# Fitting a helical minibinder to a DUF3156 family protein

The site on this DUF3156 family protein from Bacillaceae mixes two kinds of chemistry. Aromatic and aliphatic side chains offer greasy surface to bury, but among them lie arginines and backbone groups that give up water reluctantly. A binder has to cover the first kind while finding partners for the second. Every structure and outcome described here is computed, and none has been measured.

Target sequence: MGIYSIIDNRAWNSLKLVTDQFNAFTTVTRTDINRIELDAEKIGIKSMYSSYKVMNKWMGRVYIFKWHCFIEDSALPHNQTIKLQYRGKLFGEKIPEFTSKHELATKLNKDPEIIKICKAIDFEKLELSYSKRDNGWNIEIWPNYGDFIWMLIPPVRYFRKPNDVEIQQTIQLVQRIRDVFTS

Starting binder, 94 residues: SEEKKEKRLRLIKELLREVVDQDTEYLGDDPEENEKVKEEINEAEDIDELIAVFKKFLRRVEKNHGKKIDLKAVENKLRKIYDSDDDDAFLENF

Computed backbone of the complex, before any changes:
């Protein structure tokens, strides 16, 4: 057994530990060592899976937890991107804001529950990319949970699971985004 | 047991050889010097000798790149892995 297989196996187990917490909302199935699928039809979207983006470091590896979602939408004529940003004054509360050239960012910003979730989770990244070819939105979510970090120098091992509220809010977020696109 | 300790030493050697390879890949240090370090790692007969070899390597990295490395913390981690009570503890201490 090679040493990086030990570290990777811990990360793959961590991916499963986070993703299995979503069993309360849908069926969870591992389809590849670095890919765990949700039964996305049970939550009203086309597909949703978790995976790690693996970043090699000298003396360590960082495994960045990502949700990848797809929501069907045939209505848009052009590829486009909507990004979540946190804006705010130096001494004030940071305010989440979706930015884009198109009106759909405005619709997301007007949904008070989406904004509430973005304040509560404080996403590292949330990006929506429309594909005209695929007739839908690819949504990439890097939440503030699920990352796994292993380093030897200094010795560090880090992993945090989401709590029940974060789990519920993750599912609610993708469902409400779907509602905005299909309303 | 002595058999478990020998297996653990081999696994730690594999880890440390990989760290040495990554030093060349990520920090650009001389691959010929690093091949010699890996040979010393391979030849180490016990955990004390292995740690001494690896610390010598890390001191070189500190000098070459202006890094500050907590050598005691690294040693403590490696000894904890080596001294694990059973296979489950070994994997957990990693």
């Amino acid at each position: 057994m090679g040493i990086y297989s030990i570290i990777d196996n811990r990360a793959w187990n961590s991916l499963k530990l986070v993703t299995d917490q979503f069993n309360a909302f849908t069926t969870v199935t591992r389809t590849d060592i670095n890919r765990i699928e949700l039964d996305a039809e049970k939550i009203g979207i086309k597909s949703m899976y978790s995976s790690y983006k693996v970043m090699n470091k000298w003396m360590g590896r960082v495994y960045i937890f990502k949700w990848h979602c797809f929501i069907e939408d045939s209505a848009l004529p052009h590829n486009q991107t909507i990004k979540l940003q946190y804006r705010g004054k130096l001494f004030g509360e940071k305010i989440p804001e979706f930015t884009s050239k198109h009106e759909l960012a405005t619709k997301l910003n007007k949904d008070p529950e989406i904004i509430k979730i973005c304040k509560a989770i404080d996403f590292e990244k949330l990006e929506l990319s429309y594909s005209k070819r695929d007739n839908g939105w690819n949504i990439e979510i890097w939440p503030n949970y699920g990352d796994f970090i292993w380093m030897l120098i200094p010795p560090v091992r880090y992993f945090r699971k989401p709590n029940d509220v974060e789990i519920q809010q993750t599912i609610q977020l993708v469902q409400r985004i779907r509602d905005v696109f299909t309303s | 047991s002595e058999e478990k300790k020998e297996k653990r030493l081999r696994l730690i050697k594999e880890l440390l050889r990989e760290v040495v390879d990554q030093d060349t890949e990520y920090l650009g240090d001389d691959p010929e010097e690093n091949e010699k370090v890996k040979e010393e790692i391979n030849e180490a007969e016990d955990i004390d000798e292995l740690i001494a070899v690896f610390k010598k390597f890390l001191r070189r990295v500190e000098k070459n790149h202006g890094k500050k490395i907590d050598l005691k913390a690294v040693e403590n981690k490696l000894r904890k892995i080596y001294d694990s009570d059973d296979d489950d503890a070994f994997l957990e201490n990693f």

The target's hydrophobic residues include I3 and I6 in a helix, W150 in a strand, and W58, M59, L152, I153 and P155 in loops. Its Y4, R10 and R157 offer polar partners. Below, target residues are always identified as such, and all others belong to the binder. Each trial is built on and compared with the parent, the best design up to that point.

## The binder's contacts with target W58, P155 and R157

Trial 1 introduces V61L and F90D, which together yield a much looser binder in the prediction. In the parent, V61 of helix 3 rests against target W58, and F90 of helix 5 grazes target I6. The variant cannot be placed reliably on the target, so its new contacts are unknown. Leucine may crowd the tryptophan, or aspartate may sit poorly beside a nonpolar surface.

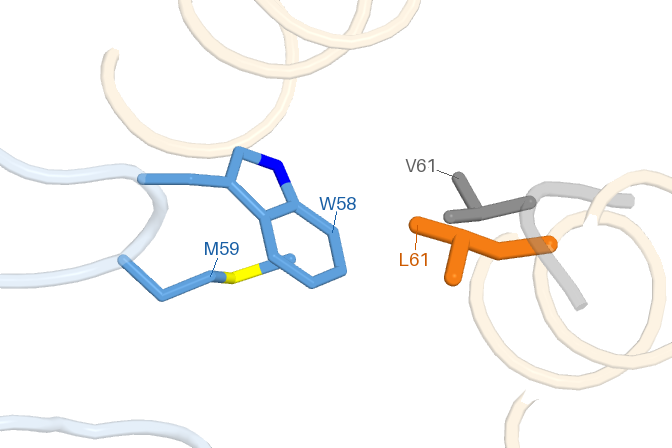
V61L near target W58 and M59, with the old side chain in gray, the new one in orange and target residues in blue. Here and below, any dashes link polar atoms that lie close in one sampled model; the discussion ignores those that don't recur across predictions.

Trial 2 combines E14K, A73K and E92S, and the result is a large loss in predicted affinity. E14 only brushes the target's first residues, whereas A73 lies against target P155 and E92 holds target R157 through a salt bridge and a backbone hydrogen bond. No dependable arrangement emerges. Serine cannot form that salt bridge, and all three mutations make the binder more positive, plausibly a poor match for a site bearing arginines.

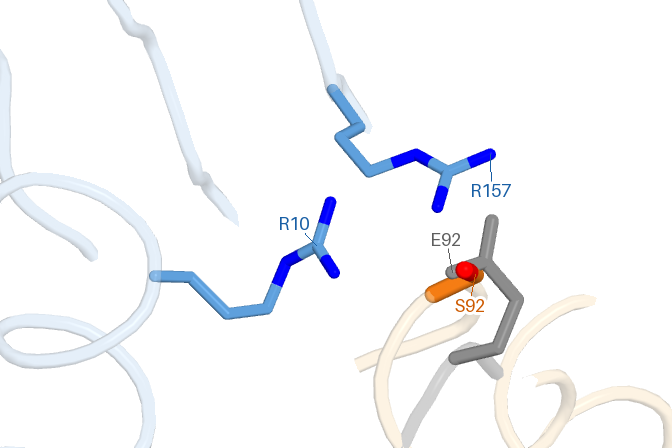
E92S, shown with target R10 and R157.

In trial 3, V19S with A73K appears to leave the modelled binder worse at binding. V19 of helix 1 covers target M59 and makes a backbone hydrogen bond with target W58. Serine keeps the backbone but offers little nonpolar surface, while lysine puts a long, charged chain where alanine met target P155. Either could matter, and the complex is too uncertain to show which.

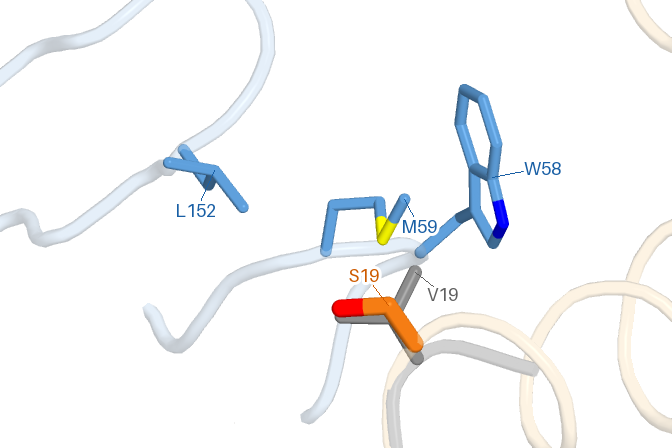
V19S beside target W58, M59 and L152.

Trial 4 pairs E18D with E92P, and affinity is estimated to be far below the parent's. Aspartate shortens the side chain that leans on target Y4. Proline removes the charge paired with target R157 and may distort helix 5, since it has no amide hydrogen and restricts the backbone. These remain inferences, as the variant finds no convincing position.

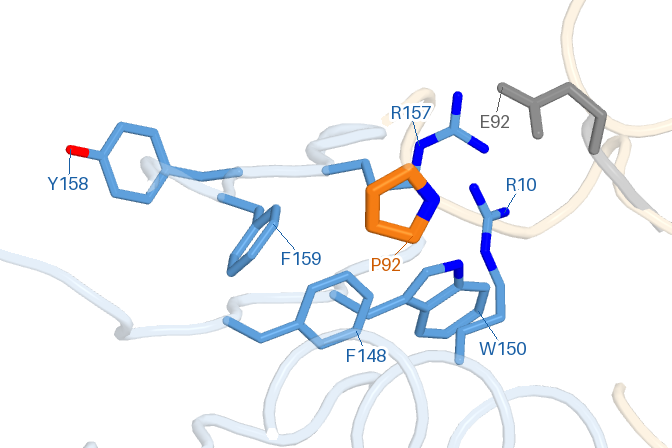
E92P laid onto the parent's pose, with target R10, W150, R157 and their neighbours.

For trial 5, K77L with F90D, the computed verdict is that binding worsens. K77 in helix 4 touches target P155 and sits near the like charge of target R157, so leucine might seem a natural fit. Any benefit is hidden in a variant whose placement is unresolved. F90D has now appeared in two losses, which makes it a suspect without clearing K77L.

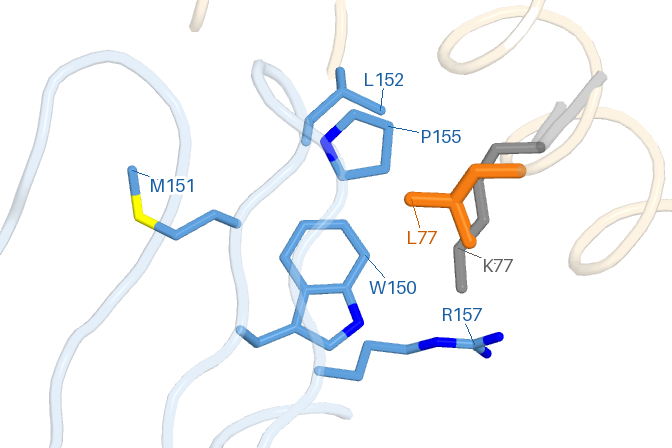
K77L among target W150, M151, L152, P155 and R157.

## Helix 1 and the C-terminal tail

Trial 6 applies V19M and Q22V, yielding what is predicted to be a looser binder. In the parent, Q22 hydrogen-bonds to target Y4 and to the backbone of target M59. Valine can make neither side-chain bond, and its branched shape is less suited to a helix. With no trustworthy model of the complex, the effect of the longer methionine at 19 cannot be separated from this.

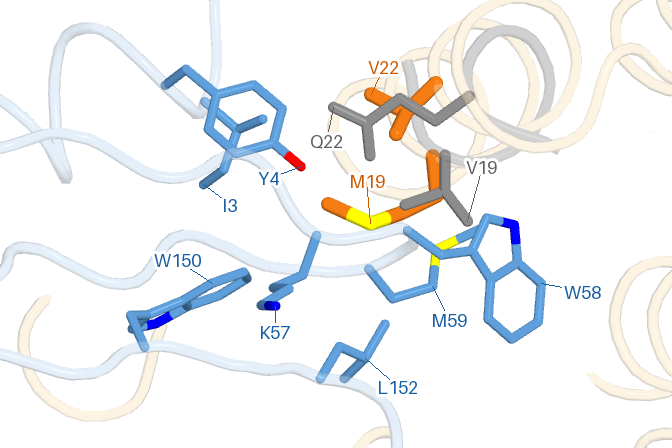
V19M and Q22V, with target residues including Y4, W58, M59 and L152.

Trial 7 tests Y26L and E92D and gives a loss in computed affinity. Y26 spreads its ring over target N56 and W58, a flat contact that leucine may not reproduce. Aspartate keeps the charge of E92 but is one carbon shorter, so it may struggle to reach target R157. The variant's orientation is too doubtful to confirm either idea.

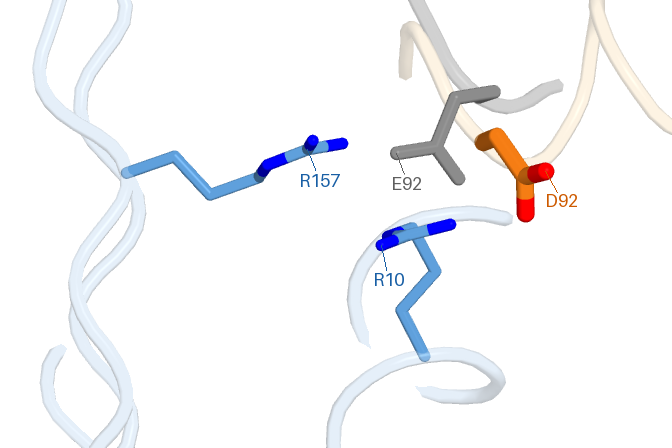
E92D in relation to target R10 and R157.

In trial 8, V19I and E92K leave the binder worse at binding, according to the model. Isoleucine adds just one carbon to the valine beside target M59, whereas lysine replaces the acidic partner of target R157 with a like charge. The reversal is the more obvious chemical hazard, though again no bound structure can be relied on.

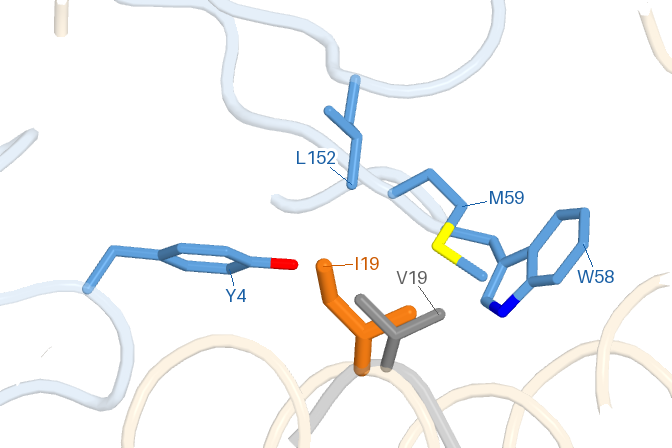
V19I near target Y4, W58, M59 and L152.

Trial 9 carries Q22L and F54Y, and its estimated affinity is much lower than the parent's. Leucine, like valine earlier, lacks the amide that bonds to target Y4 and the target backbone. Tyrosine adds a hydroxyl to the helix 3 ring that contacts target L152 and I153. The prediction settles on no clear complex, and this pair alone cannot apportion the loss.

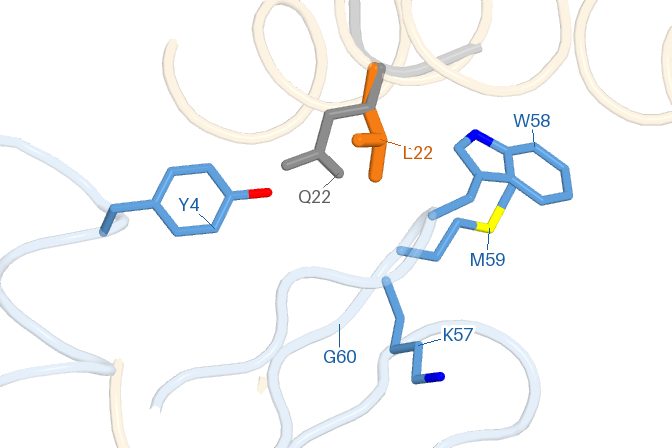
Q22L laid onto the parent's pose, near target Y4, K57, W58, M59 and G60.

In trial 10, V19M comes with F94L, and predicted binding improves. Where valine covered target M59, methionine also reaches target W150 and L152, although the backbone hydrogen bond to target W58 disappears. At the C-terminus, L94 gives up the phenylalanine's side-chain contact with target W150 but keeps the backbone hydrogen bond to it and the contacts with target I3 and I6. Elsewhere, L11 now meets target I3, and K77 and L78 meet target L152.

A flexible methionine and a smaller terminal residue may let the hydrophobic surfaces settle together more fully, though neither mutation is tested alone. V19M also featured in trial 6, so the loss there may owe more to Q22V. Both V19M and F94L are carried into the new parent.

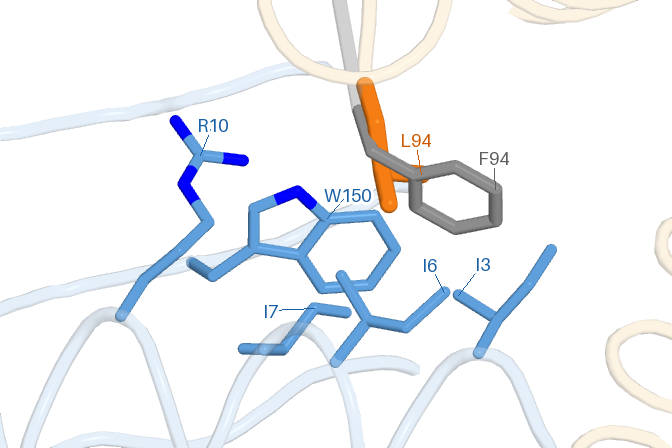
F94L with target I3, I6, I7, R10 and W150.

## The outer surface and the flanks of the hydrophobic patch

Trial 11 makes the mutations E45K, D83N and D85E, which yield a tighter binder in the prediction. None of these positions, two in loops and one in helix 4, has a lasting contact with the target before or after. The only interface change is that K67 leaves target W58, so the contacts do not explain the gain. An effect on the binder's own fold or charge is possible. All three mutations pass into the parent.

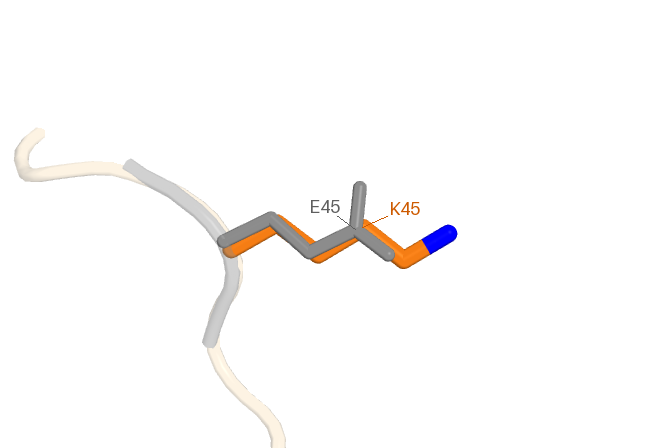
E45K, with no target residue close enough to be drawn.

Trial 12 brings together L16I, M19E and L91F, for a loss in predicted affinity. Position 16 loses its faint touch on target L152. Glutamate at 19 keeps contact with target M59 and gains a hydrogen bond to target Y4, but leaves target W150 and L152. F91 lies against target I6 and lacks the backbone hydrogen bond that L91 made with target R10.

There are additions too: E18 forms a salt bridge with target R61, F54 reaches target L152, and K67 returns to target W58. A reasonable reading is that these do not repay the cost of putting a charge in a hydrophobic patch and losing a backbone bond.

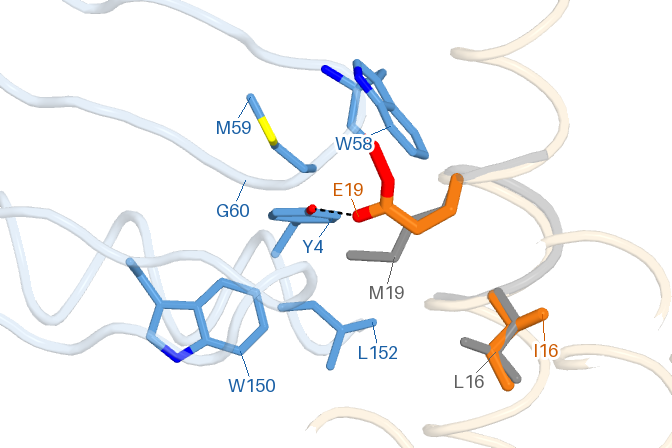
M19E and L16I, with target residues including Y4, M59, W150 and L152.

In trial 13, D23V, L58I and K77M appear to leave the modelled binder far worse at binding. Yet V23 sits more firmly on target W58 than aspartate did, I58 still meets target I153, and M77 adds target W150 and R157 to the lysine's contacts with target L152 and P155. F54 and K67 gain contacts, and N93 gains a backbone hydrogen bond with target R157, while Y26 loses target K57.

The contacts do not account for so large a drop. Valine and isoleucine both branch close to the backbone and might strain their helices, but that is conjecture.

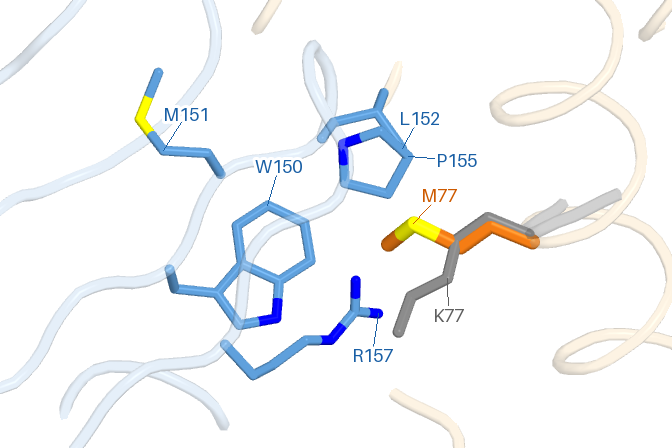
K77M among target W150, M151, L152, P155 and R157.

Trial 14 combines L11V and L27S, with affinity estimated to be far lower than the parent's. These leucines lie toward opposite ends of helix 1, L11 against target I3 and L27 against target W58. Valine has less reach, and serine is both small and polar, so the helix may lose its hold at both ends. The model offers no credible docking in which to check this.

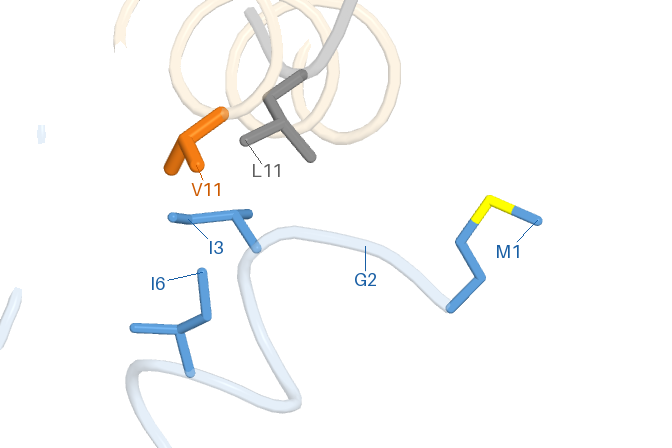
L11V near target M1, G2, I3 and I6.

For trial 15, with L11I, I69S and K77R, the computed verdict is sharply worsened binding. Isoleucine reshapes the side chain facing target I3, and serine removes the hydrophobic bulk with which loop residue I69 covers target I153. Arginine brings a larger cationic group to the lysine's place by target L152 and P155, near target R157. Each is a possible cost, and the variant's placement is too uncertain to distinguish them.

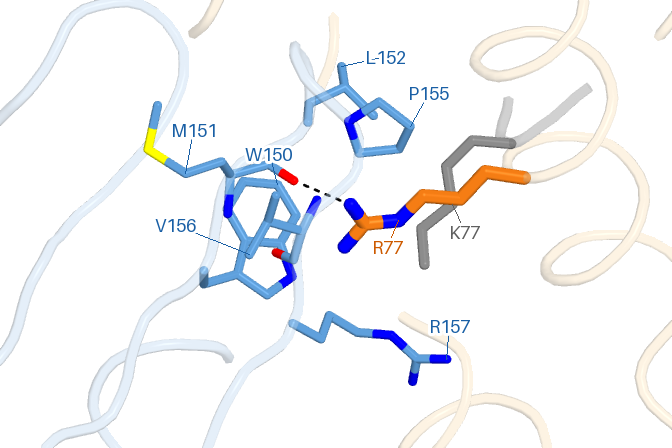
K77R with target residues including L152, P155 and R157.

## Around target L152, I153 and P155

Trial 16 introduces K4E and F54Y, which yield a binder predicted to be tighter. Position 4 has no persistent target contact in either form, and Y54 lies against target I153 just as F54 did. The differences appear in helix 1, where Q22 now rests on target Y4, hydrogen-bonds to it, and also bonds to the backbone of target K57. M19 slips away from target W150.

A small shift in seating may favor these polar contacts, though neither mutation can be credited alone. Since tyrosine is tolerated here, Q22L becomes the likelier cause of the loss in trial 9. K4E and F54Y both join the parent.

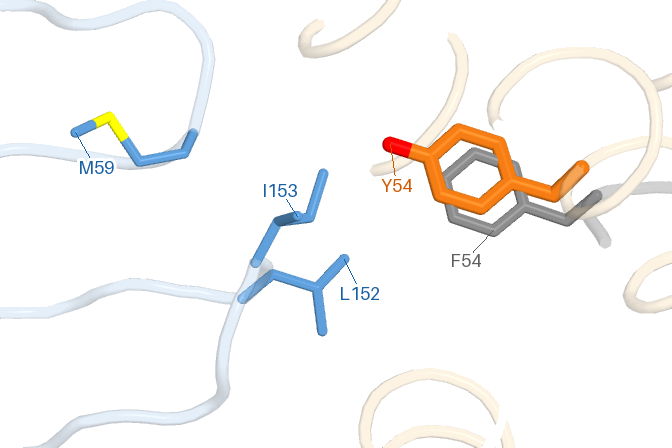
F54Y beside target M59, L152 and I153.

Trial 17 tests Y54W and F90Y and gives a large loss in computed affinity. Y54 meets target I153, and in this parent F90 meets target I3. Tryptophan may be too bulky for a space that accepts phenylalanine or tyrosine, while a hydroxyl at 90 may be unwelcome against nonpolar surface. The variant has no well-defined binding position, so both explanations are tentative.

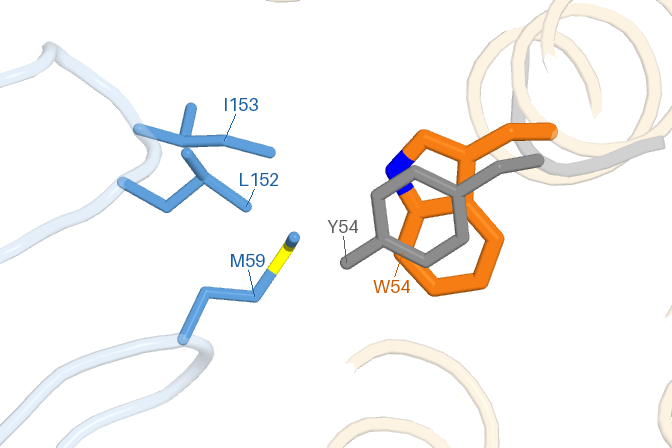
Y54W beside target M59, L152 and I153.

In trial 18, K67F, K77I and E92Y leave the binder much worse at binding in the model. In the parent, K67 touches target W58, K77 lies along target L152 and P155, and E92 pairs with target R157. All three charged residues become largely nonpolar, which removes the salt bridge and may disturb the binder's own surface. No reliable complex is produced to show which change matters most.

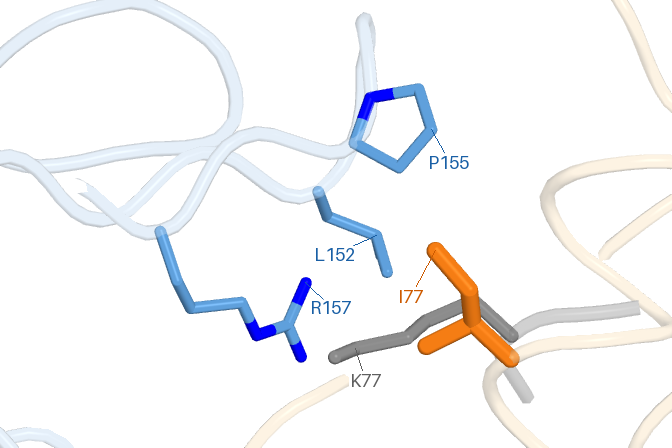
K77I near target L152, P155 and R157.

## What the target wants from a binder

The best design is the one from trial 16, carrying K4E, V19M, E45K, F54Y, D83N, D85E and F94L. Its predicted binding is far better than that of the starting design, and its interface is modelled with confidence.

Final binder: SEEEKEKRLRLIKELLREMVDQDTEYLGDDPEENEKVKEEINEAKDIDELIAVYKKFLRRVEKNHGKKIDLKAVENKLRKIYNSEDDDAFLENL

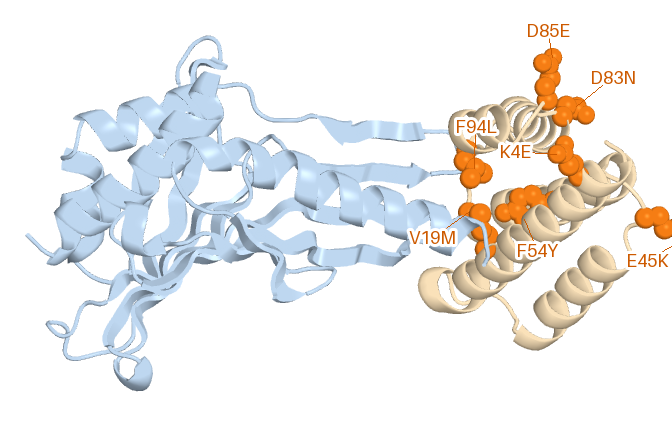
The whole final complex, with the target in pale blue, the binder in pale orange and side chains that differ from the start as orange spheres.

The predictions favor broad, well-fitted hydrophobic cover. L11, L15, F90, L91 and L94 gather around target I3 and I6, and a flexible, nonpolar M19 spans target M59 and L152. Y54, L58, I69, V74 and L78 enclose target L152 and I153, with a single aromatic ring preferred at 54. L27, V61 and K67 border target W58, Y26 covers target N56 and K57, and a small A73 meets target P155.

They also favor keeping specific polar partners: glutamine at 22 for target Y4 and the nearby backbone, glutamate at 92 for target R157, and the backbone hydrogen bonds from positions 91 and 94 to target R10 and W150. Lysine remains at 77 despite the neighbouring positive charge, since every variant that replaces it is predicted to bind less well.

The changes to avoid, on these predictions, are polar or charged residues in the hydrophobic cover, as at 19, 27, 69 and 90, lysine at 73, and loss of the side-chain chemistry at 22 or 92. Because every trial changes several residues, these preferences describe combinations more securely than single positions. Extra contacts alone are a poor guide, as they can accompany a weaker prediction.